# Heavy- and light-chain edits on an antibody against a TonB domain protein

The target was a TonB domain protein from Pseudomonadota, and its chosen site posed a mixed chemical problem. Greasy side chains and prolines lay beside arginines and glutamines, and strands offered backbone groups for hydrogen bonding. A binder had to cover the apolar patches without leaving the polar groups unsatisfied. Proteins of this family pass energy from the inner membrane to transporters in the outer membrane.

All structures and binding effects described here were computed, not measured, so whether any of these antibodies truly binds is unknown.

Target sequence: MAPSTAPSTAPTTPAPATAPSPAAAPAPAQTTTAPIGRAGYLNNPPPVYPPAAARRHKEGTTLLRVHVLPSGRTDQVQVLQSSGVPALDEAAQAAVRQWTFIPAKRGDTPVEGWVNVPLAFKLAP

Starting antibody, heavy then light variable domain: VH: QVQLVQSGAEVKKTGSSVKVSCKASGYDFEYSIIHWVRQAPGQALEWMGHFVVLVDETKYNDKFKGRVTLTVDRSMSTAYMELSSLRSEDTAMYYCKTWEGLGQYWGQGTMVTVSS VL: DIVMTQSPDSLAVSLGERATINCKSSQSLYNPSEGKYSLTWYQQKPGQPPKLLIYWADELDSGVPDRFSGSGSGTDFTLTISSLQAEDVAVYYCQNGYTLRLTFGQGTKVEIK

Backbone model:
Amino acid sequence: MAPSTAPSTAPTTPAPATAPSPAAAPAPAQTTTAPIGRAGYLNNPPPVYPPAAARRHKEGTTLLRVHVLPSGRTDQVQVLQSSGVPALDEAAQAAVRQWTFIPAKRGDTPVEGWVNVPLAFKLAP
Amino acid sequence: QVQLVQSGAEVKKTGSSVKVSCKASGYDFEYSIIHWVRQAPGQALEWMGHFVVLVDETKYNDKFKGRVTLTVDRSMSTAYMELSSLRSEDTAMYYCKTWEGLGQYWGQGTMVTVSS
Amino acid sequence: DIVMTQSPDSLAVSLGERATINCKSSQSLYNPSEGKYSLTWYQQKPGQPPKLLIYWADELDSGVPDRFSGSGSGTDFTLTISSLQAEDVAVYYCQNGYTLRLTFGQGTKVEIK
Repeated sequence: MAPSTAPSTAPTTPAPATAPSPAAAPAPAQTTTAPIGRAGYLNNPPPVYPPAAARRHKEGTTLLRVHVLPSGRTDQVQVLQSSGVPALDEAAQAAVRQWTFIPAKRGDTPVEGWVNVPLAFKLAP
Repeated sequence: QVQLVQSGAEVKKTGSSVKVSCKASGYDFEYSIIHWVRQAPGQALEWMGHFVVLVDETKYNDKFKGRVTLTVDRSMSTAYMELSSLRSEDTAMYYCKTWEGLGQYWGQGTMVTVSS
Repeated sequence: DIVMTQSPDSLAVSLGERATINCKSSQSLYNPSEGKYSLTWYQQKPGQPPKLLIYWADELDSGVPDRFSGSGSGTDFTLTISSLQAEDVAVYYCQNGYTLRLTFGQGTKVEIK
């Protein structure tokens, strides 16, 4: 199944149009970076492995679509693709709701943005 | 813009191996999930496996059991699919695909022809 | 694996007429986080990779003509082309996207009668 944008508006902000040059060539637009949740200083703890799922040896990877605010906090954490185990998906969402991201930026300016975050649940042998 | 560019067509003998590359651009490869899907001439699409780059997680379709190896080179933003012990029924178009934002992006395909 | 079954295998439709393709999954594709079904439709023309048409069972991808629509719930899904055009001749595939383990329907070839 293709990922779906939830009914919420995607926060993709086009690069701002720079003022047109009088020489007819358009000025280049500023690039927008993606949010980052994986930098080591961001203290983003992994999800808590649900005990019932661990006892049943349930594993999987949840793919999340995360809306990151200019503050670096998130206000929407969607399950784009399930692990196949609802409890693992819920644990992934609960963890990421607590995370702090480096926000998307247009130039040096923080802006809202979306990032896909995979979270794997694996048991030690 | 997201783009996946695959290596060129291959002609191989039965019993040998093939390694197809898929170079990604236009997004952060570290958050990528690269799927490999093949399609024999006139046949349906068949999922071979995926690689989750951020966590080095692979999963394979059991049909290929031990013959498929998926790897990545993060410095080159490139995914690889290697299929070993080739058989004539492995003759197919091989695609990489990824999911970025809400979009589904496919490579152009790599034709692999296996003959005795 | 979630088995995806399409019907019919091929379909001949006059220009301007309605084409309907069905897809069944062996289990529910419901995503409770989104309240939607994780079913994708692709169009594939000869010599090209598949092109995304519909995601979440009923949401059109950007740039897809509105003569295409998707519907369905649970395990039963439908792709409809309300008024077939010459450029719609292709093979159509449904895809399970419930998990990262993808499975595809066998395809439906649509031709002009």

Residues are numbered sequentially along each chain, not by an antibody scheme. In the starting model, the heavy chain covered target Arg38, Leu63, Arg65, Val115, Pro118 and Ala120. The light chain lay along target Gln78 to Ser82, largely through hydrogen bonds. Each mutant below was compared with the parent, meaning the best design at that point.

## Light alanine 57 to tyrosine, with light glutamate 59 to asparagine

This pair of CDR-L2 edits left predicted binding about the same, and the starting design stayed the parent. Neither original residue had a steady target contact, and neither replacement gained one. Heavy Tyr31 picked up contacts with target Arg38 and Val117 as the pose shifted, without a predicted benefit. Adding an aromatic ring probably does little where it finds no partner.

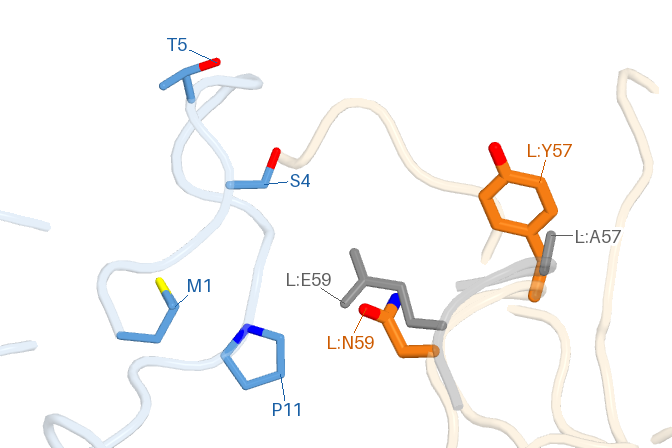
Light alanine 57 to tyrosine and light glutamate 59 to asparagine, near target Met1, Ser4, Thr5 and Pro11; old side chains are gray, new ones orange and target residues blue. Here and below, any dashes link polar atoms that lie close in one sampled model; the text goes by what most predictions agree on, which may be fewer bonds.

## Light glycine 97 to serine

The mutant with this CDR-L3 edit was predicted to bind better than the parent, and replaced it. Position 97 hydrogen-bonded to target Gln81 through its own backbone, and did so before and after the edit. The serine side chain made no listed contact of its own. Heavy Tyr31 and Ile33 gained contacts in the shifted pose, but these don't establish where the improvement came from.

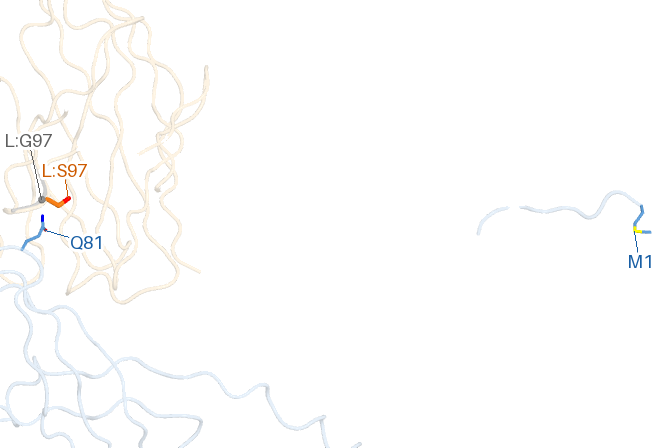
Light glycine 97 to serine, with target Met1 and Gln81.

## Heavy tyrosine 31 to valine

Swapping this CDR-H1 tyrosine for valine made no real difference to predicted binding, so the parent was kept. The tyrosine side chain had hydrogen-bonded to the backbone of target Gly37 and Arg38, and had packed against Arg38, Val115 and Val117. Valine, smaller and unable to form those bonds, only brushed target Asn116 and Pro118. The tyrosine's contacts, numerous as they were, seem to have counted for little in the prediction.

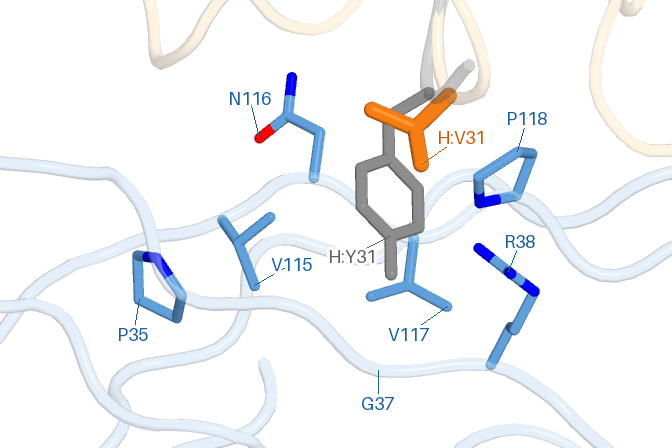
Heavy tyrosine 31 to valine, beside target Gly37, Arg38, Val115 and Val117.

## Heavy glutamine 104 to phenylalanine

This CDR-H3 edit was strongly favored by the calculation, and the mutant became the new parent. Yet neither glutamine nor phenylalanine had a steady target contact. Around target Arg38, a salt bridge from heavy Asp28 gave way to one from heavy Glu30, which kept a negative charge beside the arginine. That exchange doesn't account for so large a gain, and the contacts leave it unexplained.

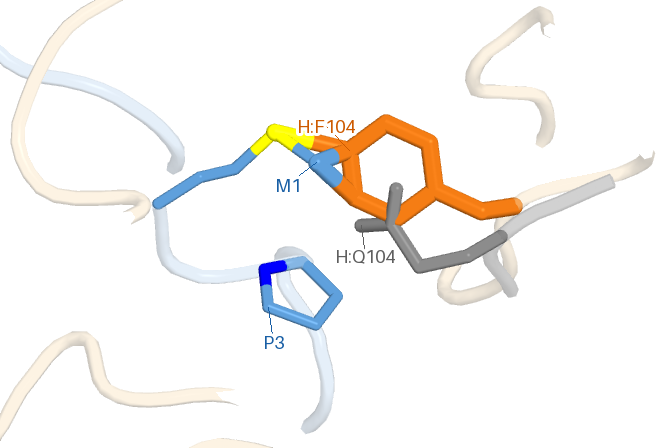
Heavy glutamine 104 to phenylalanine, with the old binder laid onto the new pose and target Met1 and Pro3 drawn.

## Light glutamate 34 to leucine

Predicted binding was essentially unchanged by this CDR-L1 edit, and the parent carried on. Glutamate and leucine both packed against target Gln78. The salt bridge to target Arg38 moved back from heavy Glu30 to heavy Asp28. Since an apolar side chain did as well as a charged one, the negative charge at light 34 was probably not important here.

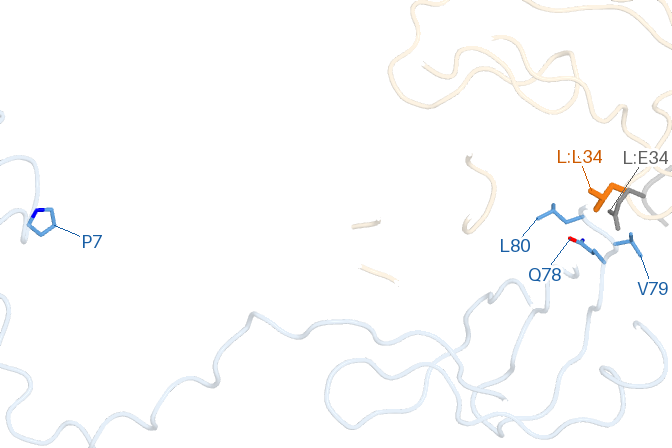
Light glutamate 34 to leucine, facing target Gln78, Val79 and Leu80.

## Light tryptophan 56 to glutamine

Replacing this CDR-L2 tryptophan was strongly disfavored by the calculation, and the edit was dropped. In the parent, the tryptophan lightly touched target Val79 and Leu80, both apolar. The glutamine mutant gave no pose reliable enough for its contacts to be read. A likely reason is that a smaller, polar side chain couldn't replace a broad aromatic one beside greasy residues.

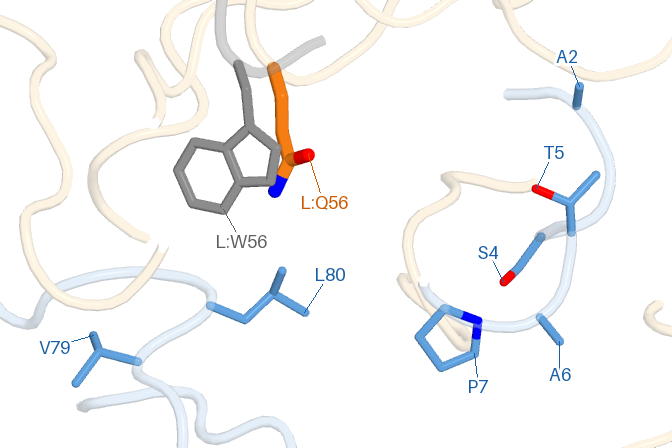
Light tryptophan 56 to glutamine, near target Val79 and Leu80.

## Heavy leucine 102 to aspartate

The mutant carrying this CDR-H3 edit was predicted to bind worse, and the parent was retained. Leucine had packed against target Arg65, whereas aspartate made only slight contact with it. Opposite charges might have been expected to help, but no salt bridge appeared. The lost apolar bulk may have mattered more, though several heavy-chain contacts around target Arg38 changed as well.

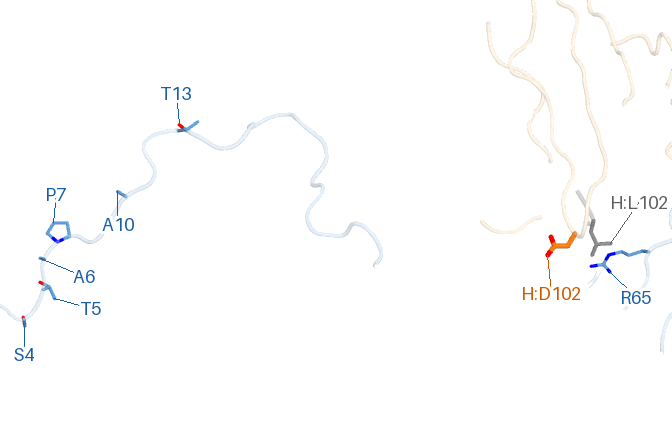
Heavy leucine 102 to aspartate, with target Arg65 and nearby residues including Pro7 and Thr13.

## Light tyrosine 98 to leucine

With this CDR-L3 edit, predicted binding fell sharply, and the parent stayed in place. The backbone-to-backbone hydrogen bond with target Ser82 survived, since it didn't depend on the side chain. What disappeared was the tyrosine's packing against that same serine. The aromatic side chain therefore appears to have contributed something that leucine could not.

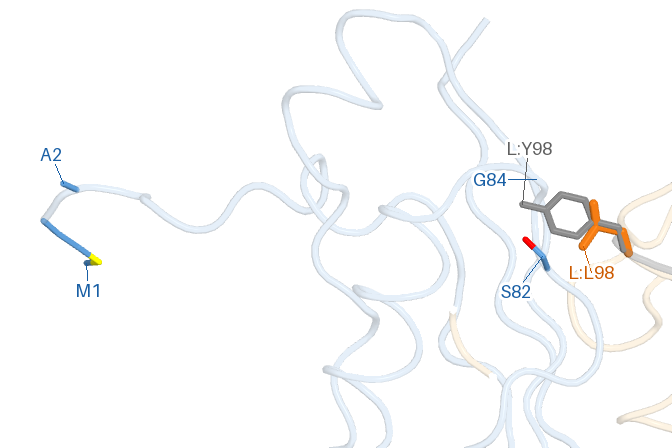
Light tyrosine 98 to leucine, beside target Ser82 and Gly84.

## Light serine 33 to tyrosine, with light serine 38 to methionine

This pair of CDR-L1 edits was heavily disfavored by the calculation, and neither was carried forward. Ser33 had hydrogen-bonded to the backbone of target Val79 and packed against it. Tyr33 lost that bond while spreading over target Val79, Asp89, Glu90 and Gln93. Met38 grazed target Leu80, where Ser38 had made no steady contact. The greater size of tyrosine may have cost the bond, but the pair alone can't divide the blame.

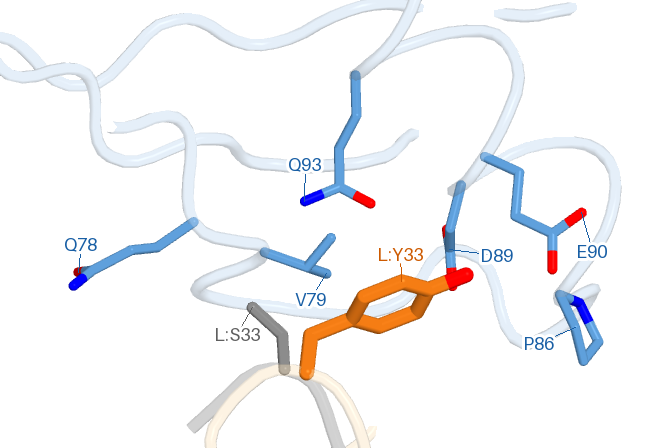
Light serine 33 to tyrosine, among target Val79, Asp89, Glu90 and Gln93.

## Light serine 33 to threonine

Even this small CDR-L1 edit was predicted to bind far worse, and the parent was unchanged. Threonine kept the packing against target Val79 but lost the hydrogen bond to its backbone. Threonine also carries a hydroxyl, so the extra methyl group may have disturbed a tight fit.

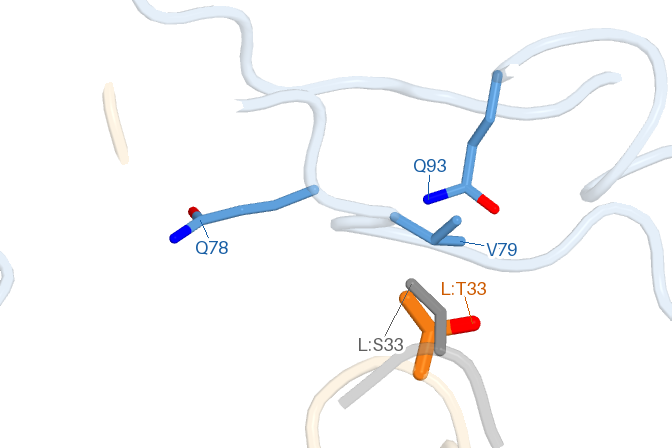
Light serine 33 to threonine, with target Gln78, Val79 and Gln93.

## Heavy tryptophan 99 to arginine

This CDR-H3 edit was favored by the calculation, and the mutant took over as parent. Tryptophan had packed against target Leu63, Leu80 and Gln81. Arginine gave up Leu63, kept the other two and added a hydrogen bond to Gln81. A long, polar side chain probably suited that glutamine while still covering the leucine. Heavy Glu30 and Tyr31 also gained contacts with target Arg38, so the new bond may not be the whole story.

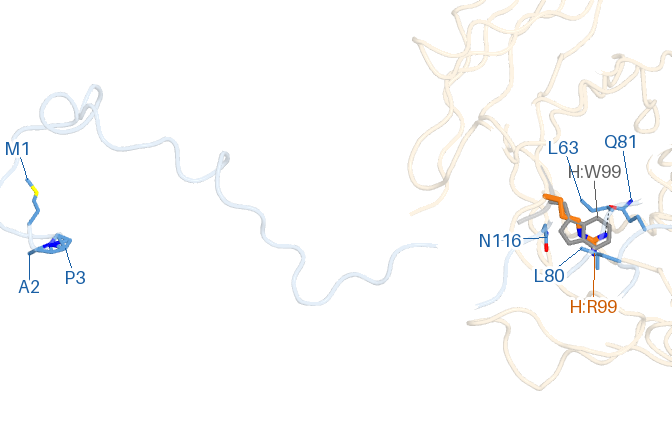
Heavy tryptophan 99 to arginine, with target Leu63, Leu80 and Gln81.

## Heavy valine 52 to leucine

Lengthening this CDR-H2 side chain brought no appreciable change in predicted binding, and the parent was kept. Valine and leucine both packed against target Pro118, as two apolar side chains plausibly would. Some heavy-chain contacts with target Arg38 and Leu63 were lost, without a matching predicted penalty.

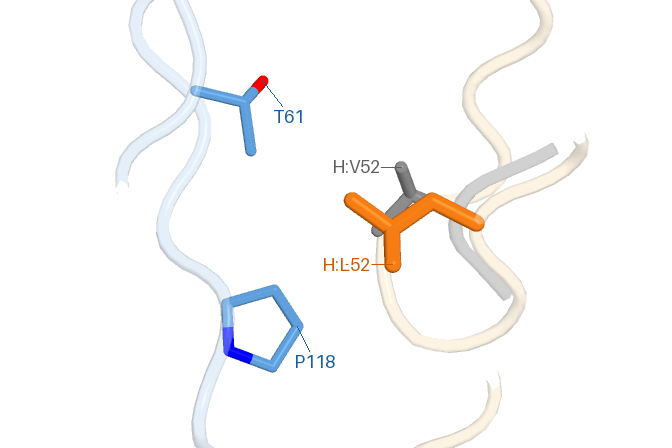
Heavy valine 52 to leucine, against target Thr61 and Pro118.

## Light proline 32 to serine

On its own, this CDR-L1 edit was neutral in the calculation, and the parent remained. Neither proline nor serine had a steady target contact, which fits the flat result.

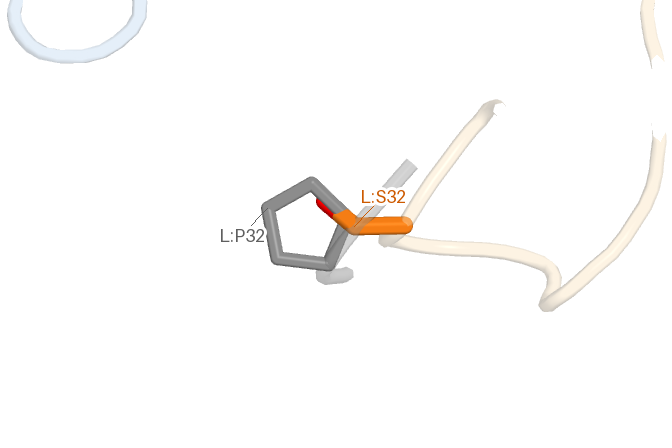
Light proline 32 to serine, with no target residue close enough to be drawn.

## Heavy aspartate 28 to asparagine, with light proline 32 to serine

Together, these edits in CDR-H1 and CDR-L1 were predicted to bind better, and the double mutant became the parent. Asn28 lightly touched target Ile36, while Asp28 had made no steady contact in this parent. Ser32 again touched nothing. Because the serine edit had been neutral alone on the same parent, the gain probably depended on asparagine, though the two may have acted jointly. Contacts with target Arg38 were lost, so the contact changes don't explain the improvement.

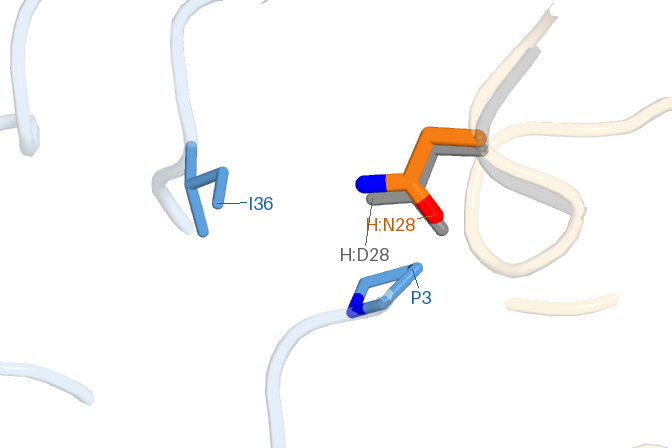
Heavy aspartate 28 to asparagine, near target Pro3 and Ile36.

## Light leucine 102 to phenylalanine

Predicted binding held level after this CDR-L3 edit, and the parent was not replaced. Leucine and phenylalanine each touched target Gln81 only slightly. The added aromatic bulk evidently found no further partner.

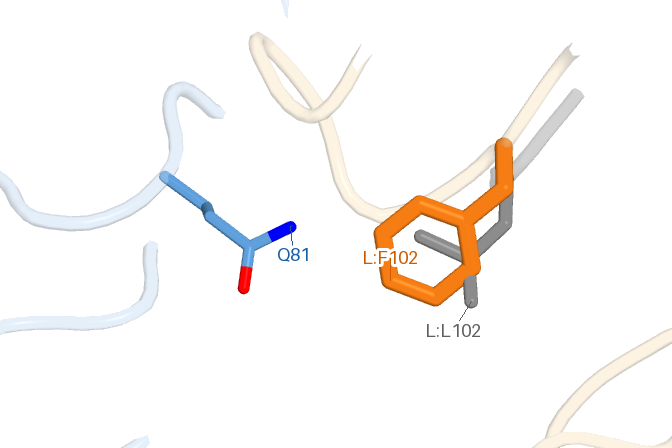
Light leucine 102 to phenylalanine, beside target Gln81.

## Heavy arginine 99 to phenylalanine, with light serine 33 to tyrosine

This combination in CDR-H3 and CDR-L1 was predicted to bind much worse, and the parent stood. Phe99 packed against target Leu63 and Leu80 but lost both the packing and the hydrogen bond to Gln81. Tyr33 packed against target Val79 and Gln93, again without the serine's bond to the Val79 backbone. Either loss could have contributed, and the pair doesn't separate them.

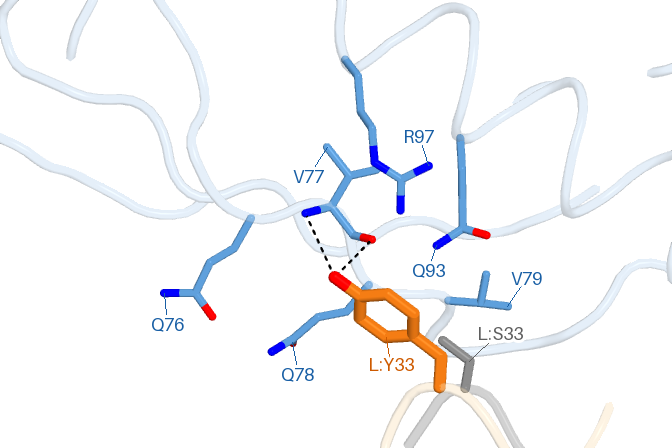
Light serine 33 to tyrosine, near target Val79, Gln93 and Arg97.

## The best design

The best design combined heavy asparagine 28, arginine 99 and phenylalanine 104 with light serine 32 and serine 97. It was predicted to bind far better than the starting antibody, with a confidently modelled interface.

Final antibody, heavy then light variable domain: VH: QVQLVQSGAEVKKTGSSVKVSCKASGYNFEYSIIHWVRQAPGQALEWMGHFVVLVDETKYNDKFKGRVTLTVDRSMSTAYMELSSLRSEDTAMYYCKTREGLGFYWGQGTMVTVSS VL: DIVMTQSPDSLAVSLGERATINCKSSQSLYNSSEGKYSLTWYQQKPGQPPKLLIYWADELDSGVPDRFSGSGSGTDFTLTISSLQAEDVAVYYCQNSYTLRLTFGQGTKVEIK

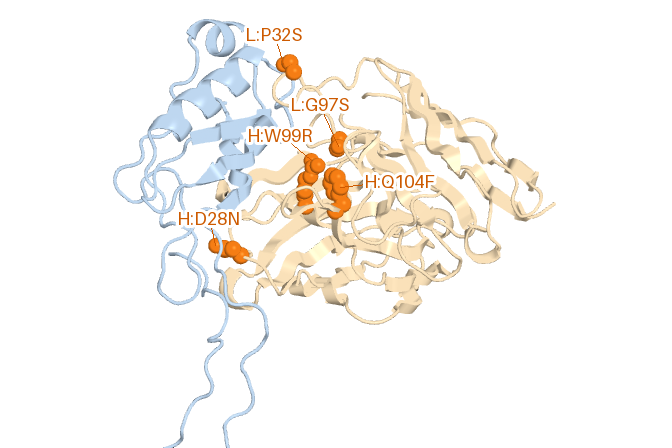
The whole final complex, with the target in pale blue, the binder in pale orange and the side chains that differ from the start as orange spheres.

## What this target wants from a binder

The predictions favor a light chain that follows target Val79 to Ser82 closely. Light 33 should stay serine: threonine alone, and tyrosine in two combinations, lost its bond to the Val79 backbone and fared far worse. Light 56 favors tryptophan over glutamine, and light 98 favors tyrosine over leucine. At light 97, serine was preferred to glycine, with the backbone bond to target Gln81 kept.

On the heavy chain, position 99 favors a long side chain that can cover target Leu80 and hydrogen-bond to Gln81. Arginine did this better than tryptophan; phenylalanine remains doubtful, having been tried only alongside a harmful light 33 edit. Position 102 favors apolar leucine against target Arg65, and aspartate is best avoided. Position 52 needs an apolar side chain against target Pro118, with valine and leucine equally acceptable.

Phenylalanine at heavy 104 is strongly favored, and asparagine at heavy 28 probably so, but neither preference is explained by contacts. Heavy 31 and light 34 tolerated the changes tried, which suggests that a visible contact is not always a valuable one.